Student: The target is an ImmA/IrrE family metallo-endopeptidase from Fibrobacteraceae.

Target sequence: MKIDEYTDERLDLFGDELNRRFDASRLENAKTLDVYDVVDFVGCTPDWKYLSPDQSVFGMTVFETTNFYEWEKPIFTQGDLPREIVVKKGTILIDRTLNEGCKQKQQMENFTVIHECFHWLLHKRYFENIVEDGILCCSQSSIFKESAVLNETIKILEHQANRCAASFLMPKQAVTAAFMEAARMPQKPLPLRYMTKYVAETANLFNVNFNPMKYRLQDLGFIQK

Starting minibinder: RREEIRELLRKLREIFKDHEKIQRVFKRFVSSFGDEGGEDPFEVFRHFFNIYLRSLRLLEDKEERERKLKILVELFYQAQQIDRQ

This is the structural model for those sequences.
């Protein structure tokens, strides 16, 4: 089955549309967000599990009810076996170690949750079409984003979810206003080394980690690549 | 060296070599064996491991599933120990 391919500009519009439907004021203003309200809004249910033996899988979207192996502990030791459980269609699985405490982990959880919501919104038809194969009914987010080993189709789906999540959490208009104010209306994009403080200030305002905001500002043309 | 993890990758693939449905699913996630492309071998192992772990549901025989689960998990432990060196 062929998948839909979108330009980055189109993917940004999908992020804007979700904001418009969920809370249109987010398009113009930096606002805090409870991402689990978005999970509910898109018709999904969140669930926290240890998704991998080494904290390398952050989230999964379940497109069809299926069996899944969950881990009992966040740290794998010899002899540990995962448990087989049933996970229901419409579940957003979130790795519990992201929910456990530090602000950076919570910010990573927020991005992961929105990323998985966009898999539900955009990629449901792809995964449902191949559900008889038994394994392809779930997406997967991990620490390691790029991989030459992945099929080209999977790479495209991951890029789409990433770009949409960035656009939703860091809306162009709101981010532009906040960054230009923090950096005092720079006349041209500058190298990152001159902008680190302003990237950090803007990231804090939108409750995202430094790197997601850095990449967003580079993609929007405010910081040199 | 990382050659030990590549050997574990071969063993991992061997577990399911005769399962046509599982091999079809694997090919939908993995374009080729990227272990020749300069990728970190443990990253490649992690991707293969996760795909095969999820594929165990396609094995109808419960005893076979449990046996292969134990093999998969043991191979992951060995790869992790090598990677930590």
């Amino acid at each position: 089955m062929k998948i839909d391919e979108y330009t980055d500009e189109r993917l940004d519009l999908f992020g804007d549309e979700l904001n418009r439907r969920f809370d249109a004021s987010r398009l113009e203003n930096a606002k805090t967000l409870d991402v689990y309200d978005v999970v509910d809004f898109v018709g999904c249910t969140p669930d926290w599990k240890y998704l991998s033996p080494d904290q390398s899988v952050f989230g999964m979207t379940v497109f069809e009810t299926t069996n899944f192996y969950e881990w009992e502990k966040p740290i794998f030791t010899q002899g540990d076996l995962p448990r087989e459980i049933v996970v229901k269609k419409g579940t957003i699985l979130i790795d519990r170690t992201l929910n456990e405490g530090c602000k950076q982990k919570q910010q990573m959880e927020n991005f992961t949750v929105i990323h998985e919501c966009f898999h539900w919104l955009l990629h449901k038809r792809y995964f449902e079409n191949i559900v008889e194969d038994g394994i392809l009914c779930c997406s997967q987010s991990s620490i390691f984003k790029e991989s030459a080993v992945l099929n080209e189709t999977i790479k495209i789906l991951e890029h789409q979810a990433n770009r949409c999540a960035a656009s939703f959490l860091m809306p162009k208009q709101a981010v532009t206003a906040a960054f230009m104010e923090a950096a005092r209306m720079p006349q041209k994009p500058l190298p990152l080394r001159y902008m680190t403080k302003y990237v950090a200030e803007t990231a804090n305002l939108f409750n995202v980690n430094f790197n997601p905001m850095k990449y967003r500002l580079q993609d929007l043309g405010f910081i040199q690549k | 060296r990382r050659e030990e993890i590549r050997e574990l990758l071969r063993k991992l693939r061997e577990i399911f070599k005769d399962h046509e449905k599982i091999q079809r699913v694997f090919k939908r996630f993995v374009s080729s064996f990227g272990d020749e492309g300069g990728e970190d071998p443990f990253e490649v192992f992690r991707h293969f491991f996760n795909i095969y772990l999820r594929s165990l549901r396609l094995l109808e025989d419960k005893e076979e599933r449990e046996r292969k689960l134990k093999i998969l998990v043991e191979l992951f432990y060995q790869a992790q120990q090598i990677d930590r060196q």

Tutor: Every structure and outcome here is a computed prediction, and none has been confirmed by experiment.

Student: The first mutant makes Phe42Lys and Tyr77Arg in the binder. Phe42 grazes the target's Asp54, and Tyr77 rests on its Phe76, Thr77 and Gln78. Should I worry about binding?

Tutor: No, predicted binding holds steady, so the starting design remains our reference. Lys42 makes no lasting contact, while Arg77 still reaches the target's Phe76 and Gln78. Its long stem may stand in for the ring.

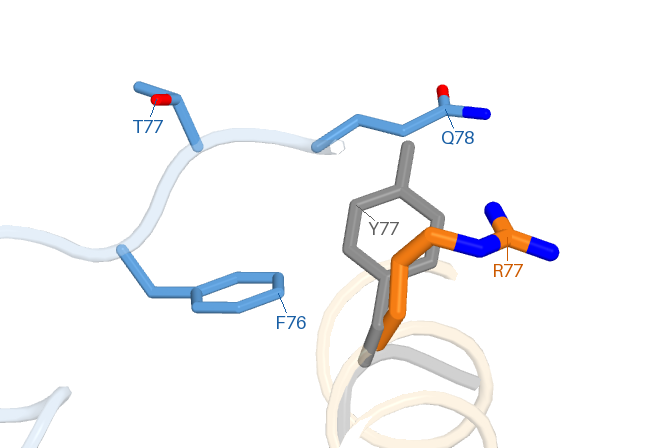
Tyr77Arg beside the target's Phe76, Thr77 and Gln78, with the old side chain gray, the new one orange and target residues blue. Dashes in these pictures mark polar contacts in a single prediction; a bond that most other predictions lack is treated as absent in the text.

Student: How would you describe the impact of His47Tyr, Arg54Met and Leu69Glu? His47 touches the target's Val149 and Leu150, Arg54 its Ile135, and Leu69 its Tyr69 and Pro82.

Tutor: Negligible in the prediction, and the reference stays. Tyr47 adds the target's Phe144, Met54 shifts to Leu136, and Glu69 keeps only Pro82. Gains and losses may cancel.

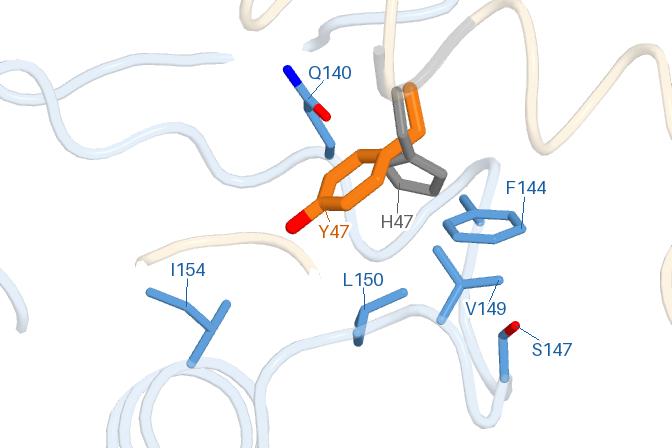
His47Tyr with the target's Phe144, Val149 and Leu150.

Student: Suppose the reference acquires Arg28Leu, Arg46Glu and Tyr77Asp. Arg28 forms a salt bridge with the target's Asp133 and touches Ile130 and Leu136. Arg46 pairs with its Asp54 and touches Ser56, and Tyr77 lies along its Phe76 to Gln78 loop. Which way would binding move?

Tutor: Probably nowhere; the prediction is flat. Leu28 meets the target's Ile130 and Ile135, Asp77 keeps only Phe76, and Glu46 puts a like charge near Asp54. Neither salt bridge seems essential, though a new hydrogen bond from binder Asn50 to target Ser56 may compensate.

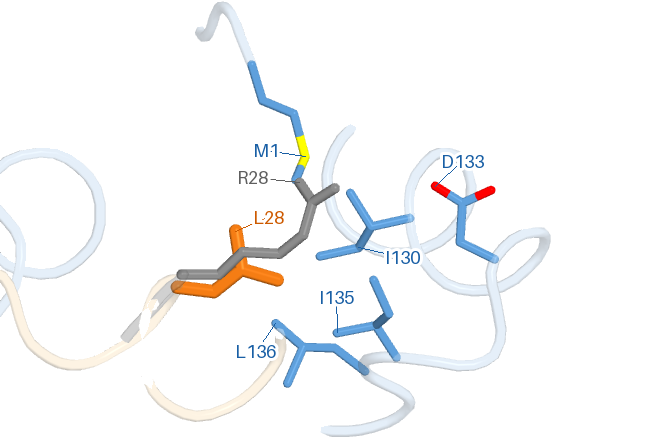
Arg28Leu with the target's Ile130, Asp133, Ile135 and Leu136.

Student: Are Glu39Val and His47Ala worth it? Glu39 touches the target's Ser147 and Ala148, hydrogen bonding to the latter's backbone, and His47 sits against its Val149 and Leu150.

Tutor: Not for binding, as no change is expected. Val39 only brushes the target's Ala148 and Val149, and Ala47 retains Val149. Both the hydrogen bond and the histidine ring look dispensable.

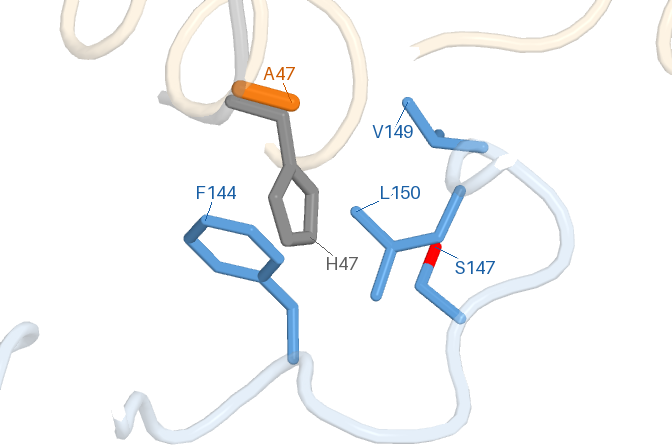
His47Ala with the target's Phe144, Val149 and Leu150.

Student: Next come Arg24Thr, Arg46Lys and Tyr77Leu. Arg24 has no stable partner, Arg46 pairs with the target's Asp54, and Tyr77 covers its Phe76 to Gln78. Would dropping this mutant mean missing a better binder?

Tutor: No, drop it; predicted binding declines. Thr24 stays clear of the target, and Lys46 keeps the salt bridge and adds Phe144. Leu77 holds only Gln78, and both it and the binder's Phe76 lose the target's Phe76. Arginine and aspartate at 77 keep that ring in reach, so its loss may matter, but no edit is isolated.

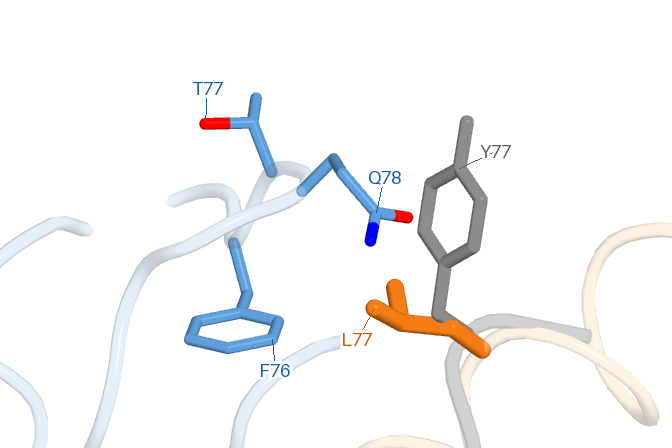
Tyr77Leu with the target's Phe76, Thr77 and Gln78.

Student: Should I fear for binding with Phe29Ser, Phe49Leu and Ser55Val? Phe29 lies against the target's Leu136 and Ile154 and shares a backbone hydrogen bond with Asn151. Phe49 meets its Pro53 and Trp71, and Ser55 skims Ile135.

Tutor: Yes, binding is predicted to worsen sharply. Ser29 makes only faint contacts, without the backbone bond, and Leu49 loses its partners. Val55 settles against the target's Ile135. Removing the rings probably leaves hydrophobic patches uncovered, though I cannot divide the blame between them.

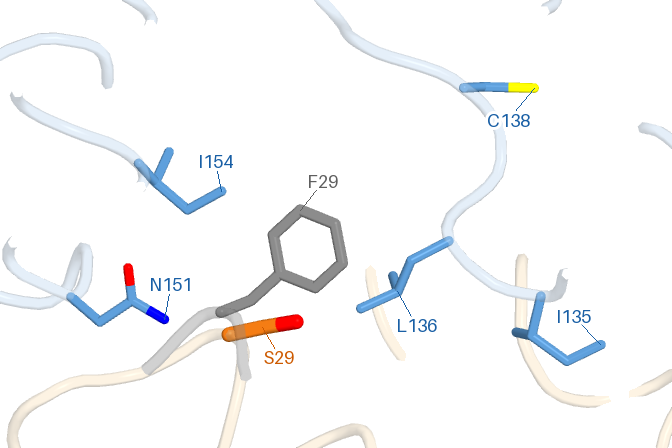
Phe29Ser with the target's Leu136, Asn151 and Ile154.

Student: What impact do Glu39Pro, Glu43Phe and Val73Leu have? Glu39 contacts the target's Ser147 and Ala148, Glu43 its Phe144, and Val73 its Trp71, Phe76 and Leu81.

Tutor: Next to none is predicted. Pro39 lies by the target's Glu146, Ala148 and Val149, Phe43 spreads over Ile143, Phe144, Glu146 and Val149, and Leu73 adds Pro82. But binder Val30 and Lys70 lose their contacts, so the extra bulk may merely redistribute the packing.

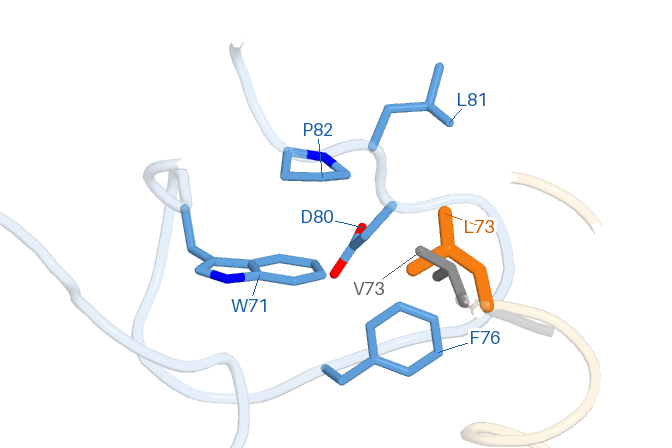
Val73Leu with the target's Trp71, Phe76, Leu81 and Pro82.

Student: If the reference takes Glu39Trp and Leu53Trp, where does binding go? Glu39 borders the target's Ser147 and Ala148, and Leu53 leans on its Tyr69.

Tutor: Steeply downward, by the prediction. Trp39 touches the target's Ala148 and Val149. Trp53 reaches Tyr69, Trp71 and Pro82, while binder Phe49 loses Trp71. Since position 39 tolerates other changes, I suspect the large ring at 53 crowds its neighbours.

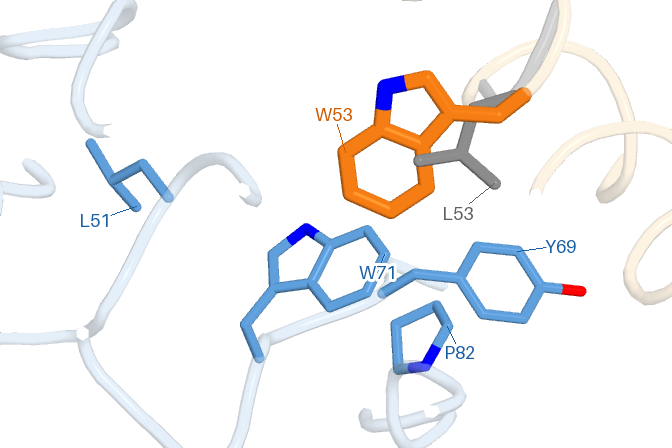
Leu53Trp with the target's Tyr69, Trp71 and Pro82.

Student: I'm thinking about Glu39Phe with Arg57Lys. Glu39 bonds to the target's Ala148 backbone, while Arg57 hydrogen bonds to its Thr66 and touches Gly134. Worth it?

Tutor: Not for binding; it is modelled as about the same. Phe39 touches the target's Ala148, and Lys57 preserves the Thr66 bond but loses Gly134. An aromatic ring is tolerated at 39, which adds to my suspicion of Trp53.

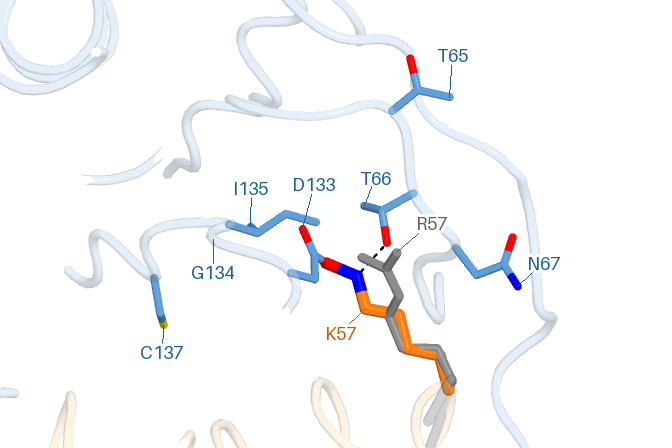
Arg57Lys with the target's Thr66 and Gly134.

Student: Would I miss a better binder by skipping Arg57Tyr with Gln80Ser? Arg57 meets the target's Thr66 and Gly134, and Gln80 just brushes its Asp54 and Phe76.

Tutor: No, expected binding is about equal. Tyr57 touches the target's Asn67 and hydrogen bonds to the backbone of Gly134 and Ile135, while Ser80 loses contact. The new bonds may simply replace the old one.

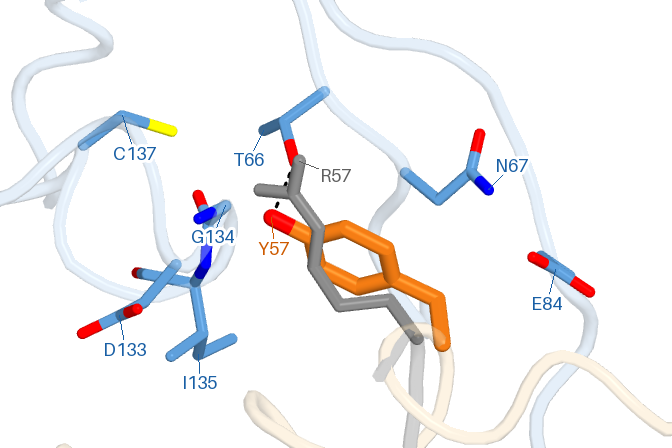
Arg57Tyr with the target's Thr66, Asn67, Gly134 and Ile135.

Student: Is there cause for concern with Lys21Gly and Phe49Glu? Lys21 grazes the target's Glu132, and Phe49 sits against its Pro53 and Trp71.

Tutor: Yes, weaker binding is predicted. Gly21 makes no contact, and Glu49 gives up the ring's packing while bringing negative charge near the target's Asp54. Leucine at 49 loses that packing too, so the ring is the likely common factor. Glycine could also loosen its helix.

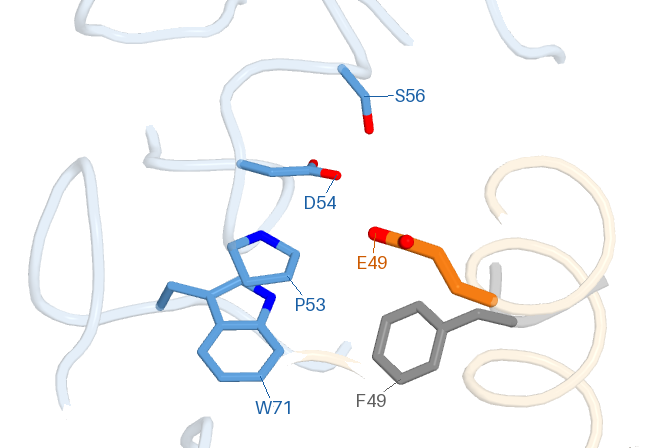
Phe49Glu with the target's Pro53, Asp54 and Trp71.

Student: How would you rate Leu53Asp, Leu69Gln and Phe76Tyr? Leu53 touches the target's Tyr69, Leu69 its Tyr69 and Pro82, and our Phe76 its Pro53, Asp54 and Phe76.

Tutor: Strongly negative for predicted binding. Gln69 and Tyr76 keep their partners, and Tyr76 adds a hydrogen bond to the target's Asp54. Asp53 hardly reaches Tyr69 and Pro82. A short, charged side chain probably suits this hydrophobic patch poorly, just as tryptophan seems too large.

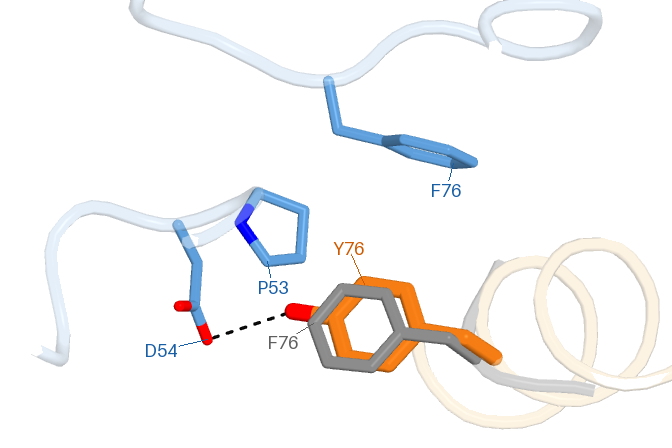
Phe76Tyr with the target's Pro53, Asp54 and Phe76.

Student: Say the reference acquires Gly37Glu and Arg57Pro. Gly37 is in a loop with no lasting target contact, and Arg57, in the third helix, meets the target's Thr66 and Gly134. Which direction does binding move?

Tutor: Upward, the prediction says, and both edits enter the new reference. Pro57 nestles against the target's Asn67 and Tyr69. Proline often disrupts helices, but here its compact ring may fit against Tyr69, which arginine, lysine and tyrosine do not engage. Glu37 has no steady contact, yet could influence its loop, as binder Glu39 gains a hydrogen bond to target Ser147. Either edit could be responsible.

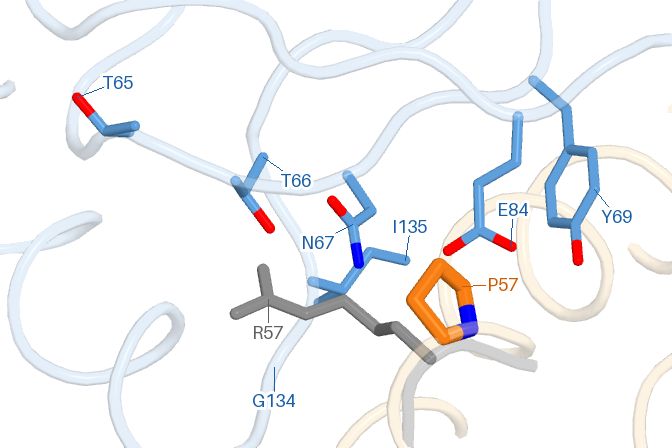
Arg57Pro with the target's Thr66, Asn67, Tyr69 and Gly134.

Student: Is it worth adding Arg1Lys, Val30Phe and Gln80Tyr? Arg1 has no stable partner, Val30 touches the target's Val149, and Gln80 skims its Asp54 and Phe76.

Tutor: Probably, yes. A gain in binding is predicted, and all three carry forward into the reference. Phe30 spans the target's Val149 and Leu150, Tyr80 rests against its Asp54 and Phe76, and Lys1 stays out of contact. The rings plausibly cover surface that the smaller residues leave exposed, though neither is tested alone.

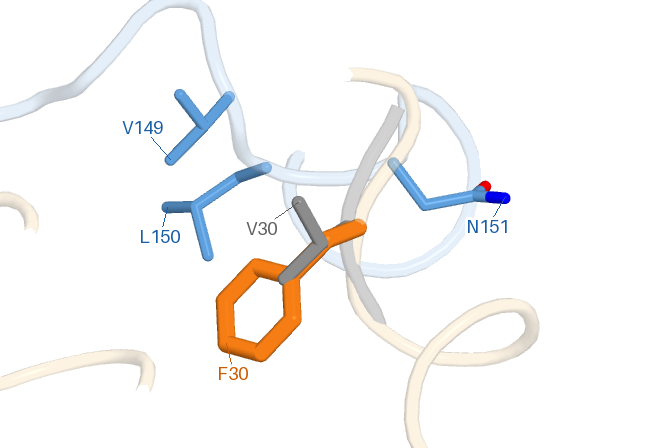
Val30Phe with the target's Val149, Leu150 and Asn151.

Student: Would leaving out Phe30Leu, Leu69Phe and Tyr80Ser cost me a better binder? Phe30 covers the target's Val149 and Leu150, Leu69 its Tyr69 and Pro82, and Tyr80 its Asp54 and Phe76.

Tutor: No, leave them out; predicted binding falls a long way. Leu30 keeps its partners, Phe69 adds the target's Leu81, and Ser80 loses contact. Serine is tolerated in place of the weakly engaged Gln80, but here it removes a well-seated ring. That may contribute, as could a looser fit at 30 or crowding at 69.

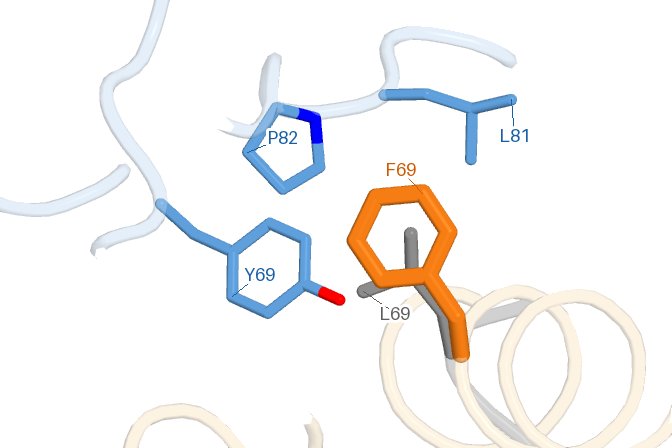
Leu69Phe with the target's Tyr69, Leu81 and Pro82.

Student: Which design comes out best overall?

Tutor: The current reference, with Arg1Lys, Val30Phe, Gly37Glu, Arg57Pro and Gln80Tyr. Its modelled interface is confident, and it is predicted to bind better than the starting design.

Final sequence: KREEIRELLRKLREIFKDHEKIQRVFKRFFSSFGDEEGEDPFEVFRHFFNIYLRSLPLLEDKEERERKLKILVELFYQAYQIDRQ

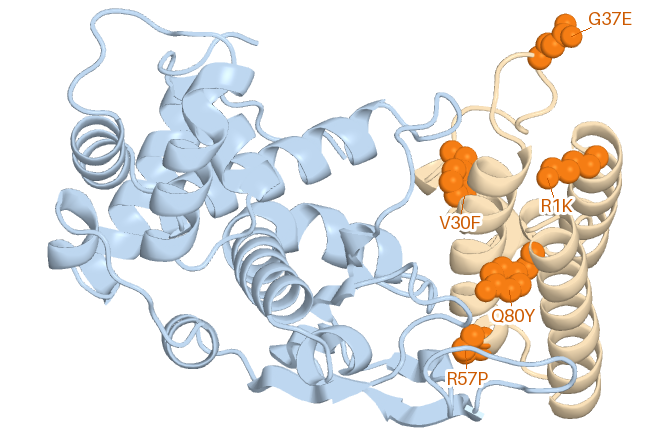
The final complex, with the target pale blue, the binder pale orange and side chains that differ from the start as orange spheres.

Student: So what does this target want from a binder?

Tutor: The predictions favor well-fitted hydrophobic contacts, although grouped edits make each assignment tentative. They favor phenylalanine at binder positions 29 and 30, against the target's Ile154, Val149 and Leu150, with backbone hydrogen bonds from positions 29 and 31 to its Asn151 and Val149. They also favor binder rings at 49, 76 and 80 around the target's Pro53, Asp54 and Phe76, with valine or leucine at 73 nearby. Against the target's Tyr69, they favor Leu53 and Pro57, the latter accompanied by Glu37.

Binder positions 39 and 47 look permissive, and the salt bridges from 28 and 46 seem replaceable. The predictions argue against removing the rings at 29, 49 or 80, putting charge or great bulk at 53, and assuming that an extra contact means a better binder.